# Fitting a minibinder to a DUF6682 family protein

The surface this binder covers is mostly helical, with aromatic and methionine side chains lying among charged ones. It belongs to a DUF6682 family protein from Gammaproteobacteria.

Target sequence: MKVTAIIQRVRNLLQDNTAVPRWSNNDLLDAYNEALLAVVQNRPDVNSQLLAFTCQAQAVQSLPPGTYRLLDIVDNPSTGRTVIATTRSSLDSLLPNWTTATGESVEQYVYDQKSPSVFYVYPVPPADHQLNLLVSHAPARIAITNFDTDIQLFSLDELWLNPVINYMLFRAFSMDMETEANMQQAQSYLAMFANNLGLKWNVDQMFRQMLQGSIGEN

The minibinder has 67 residues and meets this surface with two helices.

Starting sequence: MLDLPFTEREKKALKGFLAFFEQLLEIFENYAGDDDDDDDDEDFMEFLQFFFNSFMEDFLRRRRRRR

A model of the two together, with the target as the first chain:
Amino acid sequence: MKVTAIIQRVRNLLQDNTAVPRWSNNDLLDAYNEALLAVVQNRPDVNSQLLAFTCQAQAVQSLPPGTYRLLDIVDNPSTGRTVIATTRSSLDSLLPNWTTATGESVEQYVYDQKSPSVFYVYPVPPADHQLNLLVSHAPARIAITNFDTDIQLFSLDELWLNPVINYMLFRAFSMDMETEANMQQAQSYLAMFANNLGLKWNVDQMFRQMLQGSIGEN
Amino acid sequence: MLDLPFTEREKKALKGFLAFFEQLLEIFENYAGDDDDDDDDEDFMEFLQFFFNSFMEDFLRRRRRRR
């Protein structure tokens, strides 16, 4: 589906097909680009791929530019050995000097989301050793110059189209919080977005607040 | 640049956004107090930071475009 068609669908749902629209095409494109980031931030698996990764001969390894998160280290392709996620505290406690111990294959890895661009491996592999990683990528931000002729396509699986549309509607209403009705619409679409992604946010409490506001109660 | 006064439309939009964001923070505070799954709390807080930053960046960008 073209991104311009997604923008038009959102504009139809906003009932904004007037001569002087409330939201520009660029406003809705900004919402689209933000929606992709929001989906991947909350569901990194949506934009994941297997990556053939070349190690340095050291414990610390750097993820390539554009990688959002390491999701898994699958195996060592040269040996077929699987790799187990572990904690730094476990390695520090059980294997003193693990950062300098060498081996032919990686057996364990440590990844901390607080340091998202690096991971640690044990034992230290040879230079140019290969790993199969599962990584999540940040979605590509798109720009559109001519909204009538642009042919760029939705970059995620179309199963995720509804959460993207609901997020765009949430953001459109959040730009125009002049009325309580728009605030309630923003809350409603945010709750739908969370529900579409299966997020464990307090969705029931969000719906309760919307119902109380909708019927004019405190 | 930041010395220019906000328009009445901009003041209203910012006030509405801050009221809405306060409601989301109340949801987070109630959720964090009742749930012992720390990963879910971190995910929602990360989203709140993302949303606040994205809104403010857009708000300030649109303000600059009007000048």

All structures and outcomes here come from computation, not laboratory measurement. Each candidate makes a few swaps in the baseline, the best binder so far.

## 1. Positions 50 and 62

Problem: What happens with methionine in place of Phe50 and phenylalanine in place of Arg62? On helix 2, Phe50 rests against target Glu34, Leu37, Ala38 and Gln41, and Arg62 against target Met175.

Solution: Predicted binding is greatly reduced. No reliable pose emerges, so the lost ring at 50 is only a suspect.

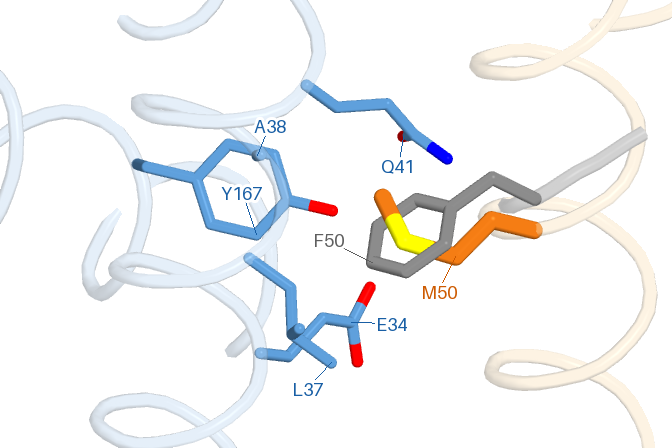
Methionine in place of Phe50 near target Glu34, Leu37 and Ala38, with the old side chain gray, the new orange and target residues blue. Each close-up shows one of several predicted models, with close polar atoms joined by dashes; the description keeps to bonds found in a majority of the models.

## 2. Positions 40, 51 and 55

Problem: Does helix 2 benefit from glutamine in place of both Asp40 and Phe51, plus aspartate in place of Phe55? Asp40 meets target Lys200, Phe51 covers target Phe170, Arg171 and Ser174, and Phe55 grazes the surface nearby.

Solution: This candidate comes out far behind in the prediction. Its placement is uncertain, but turning two rings into polar groups plausibly costs hydrophobic packing.

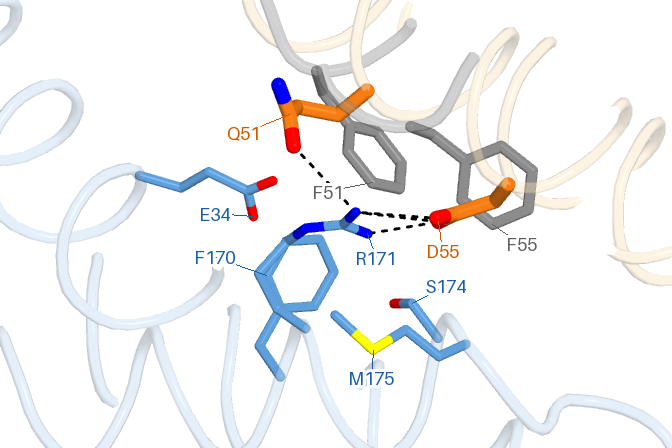
Glutamine in place of Phe51 and aspartate in place of Phe55, near target Phe170, Arg171 and Ser174.

## 3. Positions 31 and 44

Problem: What about methionine in place of both Tyr31 and Phe44? Tyr31, on helix 1, touches target Asn202, while Phe44, on helix 2, meets target Trp201 and Met206.

Solution: The pair is predicted to impair binding severely. There is no dependable pose to explain why.

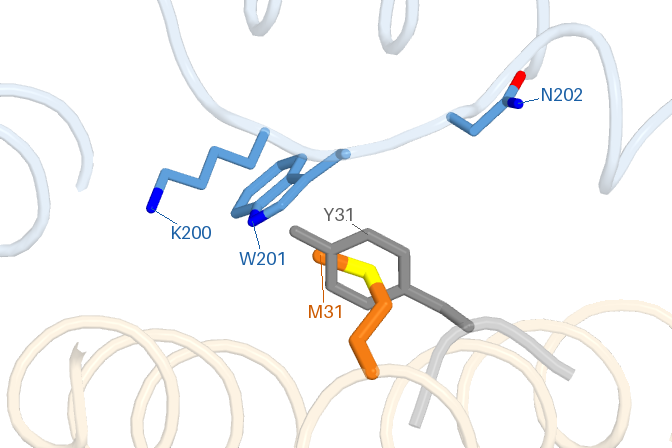
Methionine in place of Tyr31, near target Lys200, Trp201 and Asn202.

## 4. Positions 27 and 62

Problem: How do alanine in place of Ile27 and tyrosine in place of Arg62 fare? The old residues lean on target Met206 and Met175, respectively.

Solution: Predicted affinity decreases. The new contacts are unresolved, though alanine may be too short to reach the target methionine from helix 1.

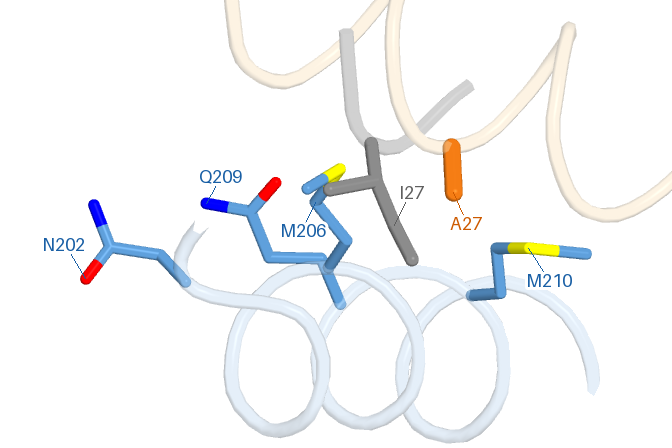
Alanine in place of Ile27, near target Asn202 and Met206.

## 5. Positions 9, 61 and 62

Problem: What follows from glutamate in place of both Arg9 and Arg61, with asparagine in place of Arg62? Arg9 brushes target Arg22 and Glu178, Arg61 forms a salt bridge with target Asp30, and Arg62 contacts target Met175.

Solution: Predicted binding is sharply reduced, and the starting design remains the baseline. The pose is uncertain, but acids placed near target acids probably repel them.

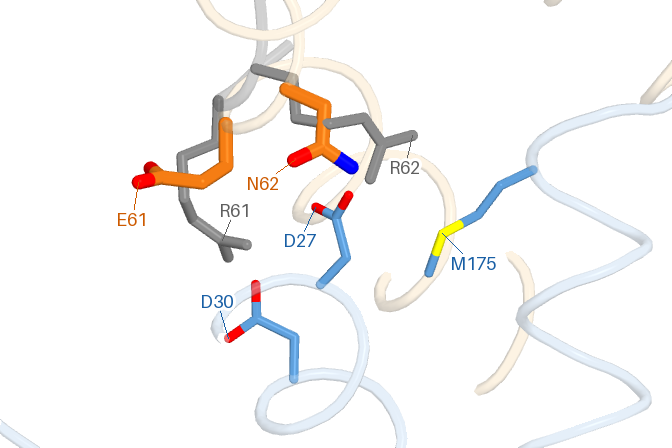
Asparagine in place of Arg62 and glutamate in place of Arg61, laid onto the earlier design's pose near target Asp27, Asp30 and Met175.

## 6. Positions 12, 13 and 55

Problem: What comes of arginine in place of Lys12, asparagine in place of Ala13 and tryptophan in place of Phe55? Lys12 lies against target Glu178. Ala13 skims target Met175 and Met177, as Phe55 does target Arg171, Ser174 and Met175.

Solution: Predicted binding is greatly improved, and all three swaps enter the baseline. Arg12 forms a salt bridge with target Glu178. Asn13 hydrogen-bonds to the target backbone at Met175 and Met177, and Trp55 does so at Ser174. Nearby, binder Ser54 gains hydrogen bonds to target Glu34 and Arg171. Turning glancing contacts into specific polar ones likely helps, though no single swap can take the credit.

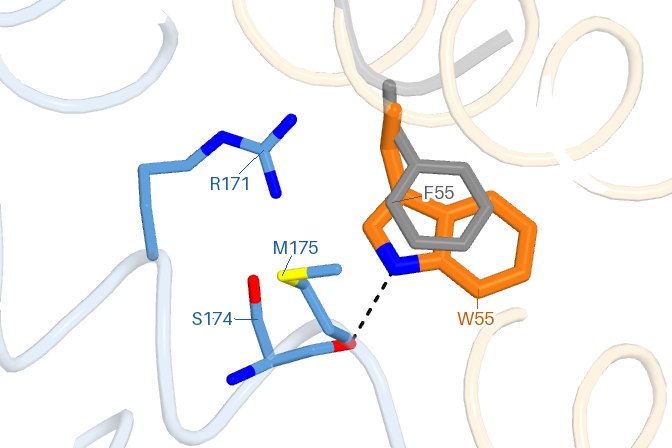
Tryptophan in place of Phe55, near target Arg171, Ser174 and Met175.

## 7. Positions 23 and 41

Problem: What is the effect of glycine in place of Gln23 and alanine in place of Asp41? Gln23 now only grazes target Gln187 and Gln209, and Asp41 has no lasting contact.

Solution: The candidate comes out ahead in the prediction and becomes the baseline. Gly23 just reaches target Met206, and Ala41 still lacks a partner. However, binder Phe20 and Leu24 gain contact with target Met206, and binder Ile27 with target Asn202. Removing a side chain may let helix 1 settle closer.

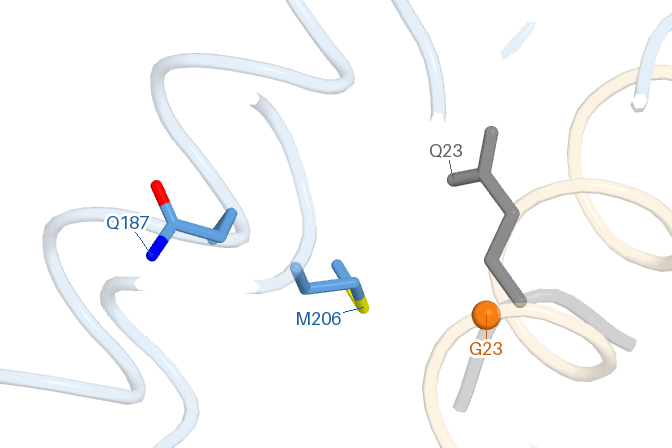
Glycine in place of Gln23, near target Gln187 and Met206.

## 8. Positions 12 and 27

Problem: How does the binder take leucine in place of Arg12 and valine in place of Ile27? Arg12 pairs with target Glu178, and Ile27 sits against target Asn202, Val203 and Met206.

Solution: Predicted binding is essentially unchanged, so the baseline stays. Leu12 gives up the salt bridge and Val27 loses target Val203, suggesting that neither contact is essential here.

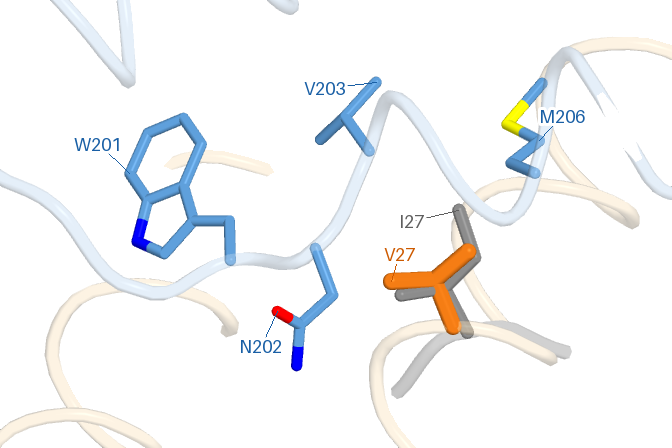
Valine in place of Ile27, near target Asn202, Val203 and Met206.

## 9. Positions 27 and 31

Problem: What about leucine in place of Ile27 with methionine in place of Tyr31? Ile27 contacts target Asn202, Val203 and Met206, while Tyr31 now hydrogen-bonds to the target backbone at Lys200 and Trp201.

Solution: Predicted affinity increases, and both swaps are kept. Leu27 retains the same partners, while Met31 loses the hydrogen bonds but rests on target Trp201. A better hydrophobic fit is possible, although the contacts do not show it. Met31 also appeared in candidate 3, so its surroundings or companion swap seem to matter.

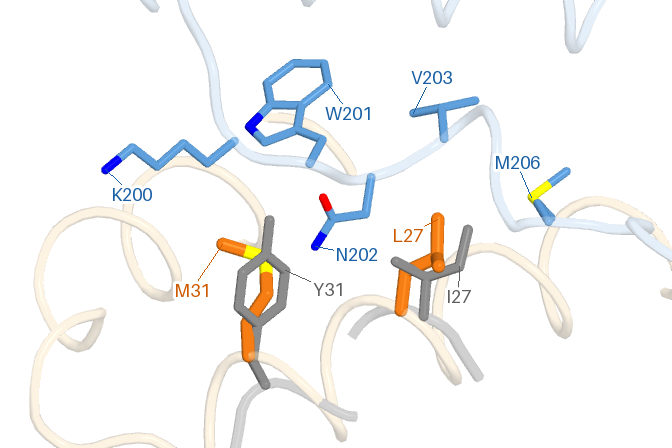
Leucine in place of Ile27 and methionine in place of Tyr31, near target Trp201, Asn202, Val203 and Met206.

## 10. Positions 12, 24 and 58

Problem: What results from lysine in place of Arg12, serine in place of Leu24 and glutamine in place of Asp58? Arg12 bridges to target Glu178, Leu24 touches target Met206, and Asp58 skims target Arg171 and Met175.

Solution: These swaps are predicted to impair binding. Lys12 trades the salt bridge for a backbone hydrogen bond, Ser24 still meets target Met206, and Gln58 hydrogen-bonds to target Arg171. Binder Phe20 shifts from target Phe170, Ala186 and Gln187 toward Leu190, which may outweigh the new bonds.

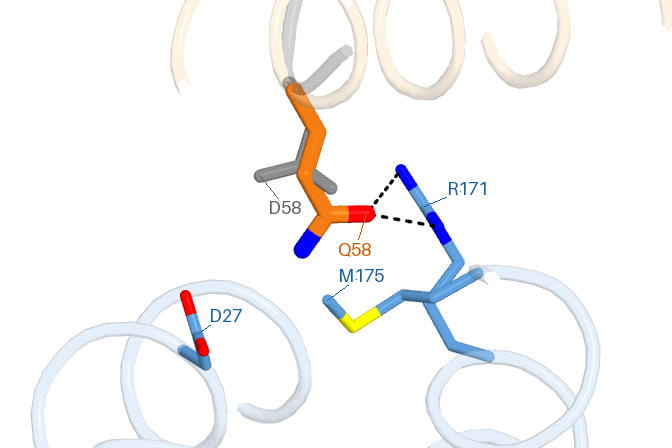
Glutamine in place of Asp58, near target Asp27, Arg171 and Met175.

## 11. Positions 9 and 44

Problem: How do glutamine in place of Arg9 and methionine in place of Phe44 perform? Arg9 now forms a salt bridge with target Glu178, and Phe44 lies on target Trp201.

Solution: Predicted affinity holds about level, and neither swap is kept. Gln9 loses the bridge, perhaps cheaply because binder Arg12 serves the same acid. Met44 preserves the tryptophan contact, so a ring seems optional in this baseline.

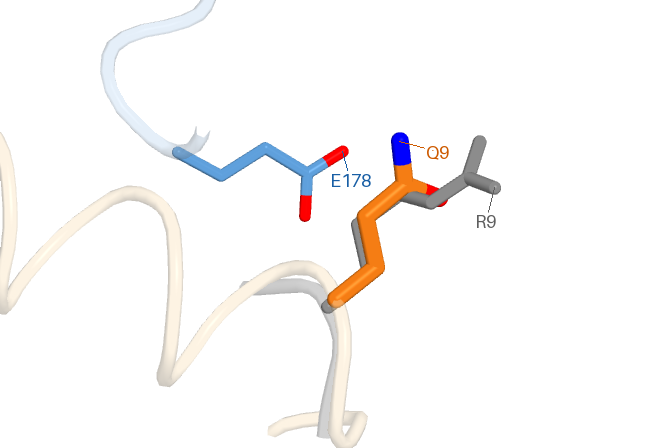
Glutamine in place of Arg9, near target Glu178.

## 12. Positions 8 and 40

Problem: What happens with proline in place of Glu8 and glutamine in place of Asp40? Neither old residue has a steady target partner in this baseline.

Solution: The prediction is roughly a tie, leaving the baseline intact. Pro8 stays off the interface, and Gln40 picks up a contact with target Lys200 that apparently adds little.

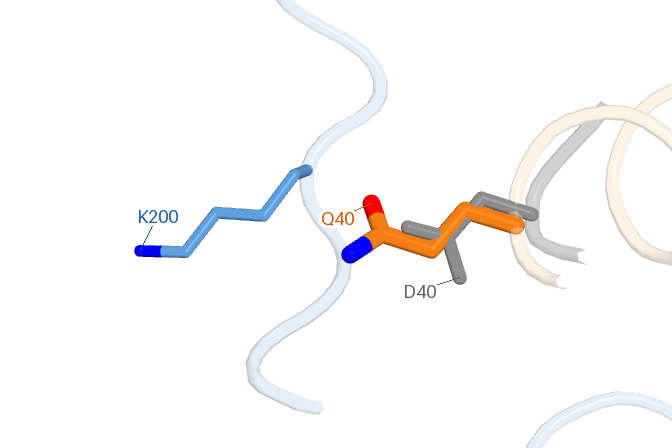
Glutamine in place of Asp40, near target Lys200.

## 13. Positions 12 and 20

Problem: How does helix 1 respond to leucine in place of Arg12 and glutamate in place of Phe20? Arg12 pairs with target Glu178, and Phe20 sits among target Phe170, Met177, Ala186, Gln187, Met206 and Phe207.

Solution: Predicted affinity decreases steeply. Leu12 touches target Glu178 without a bridge. Glu20 keeps target Met177 and hydrogen-bonds to target Gln187, but loses the ring's other partners. Since Leu12 was tolerated in candidate 8, the likely cause is a charge entering a largely hydrophobic pocket.

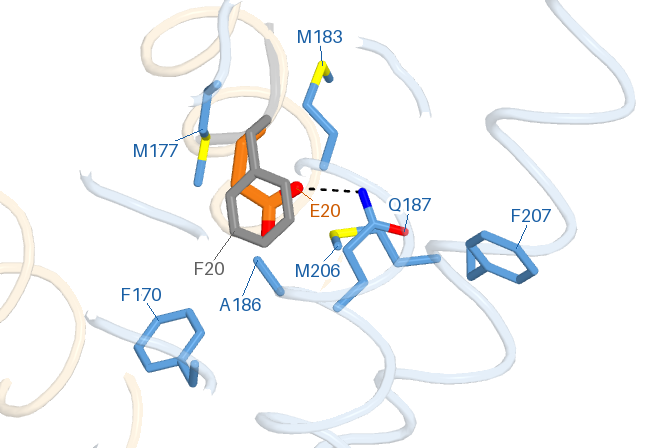
Glutamate in place of Phe20, near target Phe170, Met177, Gln187 and Phe207.

## 14. Positions 3, 9 and 43

Problem: What comes of glutamate in place of Asp3, glutamine in place of Arg9 and tyrosine in place of Asp43? Asp3 sits in a loop without steady contacts, Arg9 bridges to target Glu178, and Asp43 brushes target Asn42.

Solution: Predicted binding is about the same, and the baseline stands. Glu3 remains free, Gln9 drops the bridge, and Tyr43 only skims the area around target Asn42. A new salt bridge from binder Arg65 to target Asp27 brings no evident net gain.

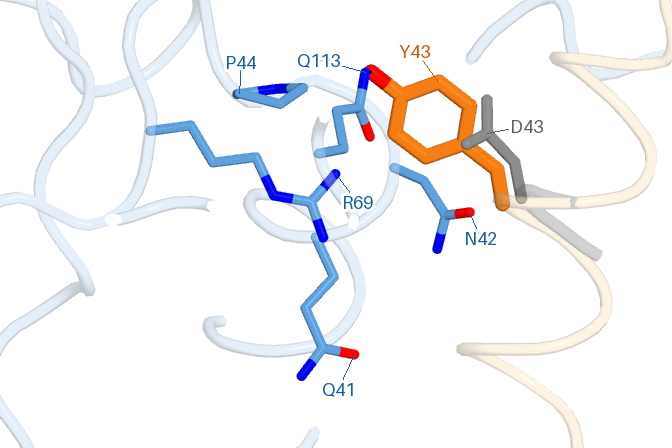
Tyrosine in place of Asp43, near target Gln41, Asn42, Pro44 and Arg69.

## 15. Positions 50 and 51

Problem: What follows from valine in place of Phe50 and isoleucine in place of Phe51? Phe50 covers target Glu34, Leu37 and Ala38, and Phe51 covers target Phe170, Arg171 and Ser174.

Solution: The pair lands far behind in the prediction. Val50 keeps only target Leu37 and Ile51 only target Phe170, while binder Ser54 loses its bond to target Arg171. These branched side chains are hydrophobic but probably lack the rings' reach, and they suit helices less well.

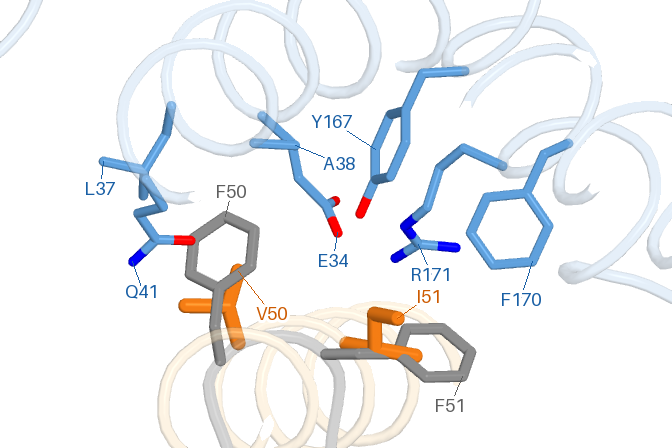
Valine in place of Phe50 and isoleucine in place of Phe51, near target Leu37, Phe170 and Arg171.

## What this target wants

The best design is candidate 9, which also carries the swaps from candidates 6 and 7. Its predicted binding is far better than the starting design's, with a confidently modelled interface.

Final sequence: MLDLPFTEREKRNLKGFLAFFEGLLELFENMAGDDDDDDDAEDFMEFLQFFFNSWMEDFLRRRRRRR

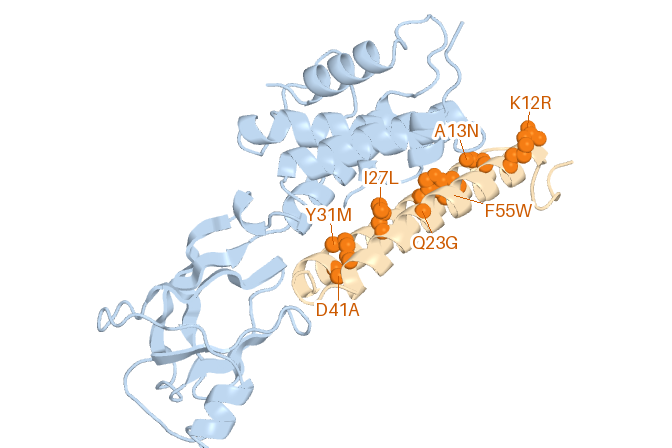
The final complex, with the target pale blue, the binder pale orange and side chains that differ from the start as orange spheres.

The predictions favor an aromatic core. Binder Phe20 fills the pocket by target Phe170 and Met206, while binder Phe50 and Phe51 span the helices bearing target Leu37 and Arg171. Binder Phe47 also sits in this core, though it was never swapped. Beside it, the favored pairing is binder Leu27 and Met31 against target Met206 and Trp201, with Leu24 retained and tiny Gly23 possibly making room.

At the rim, the predictions favor hydrogen bonds from binder Asn13 and Trp55 to the target backbone, gained together with Arg12. Arginines complement target Glu178 and Asp30, although either binder Arg9 or Arg12 appears dispensable while the other remains. The predictions argue against shrinking the core rings, replacing them with polar groups, or pointing acids at the target's acids.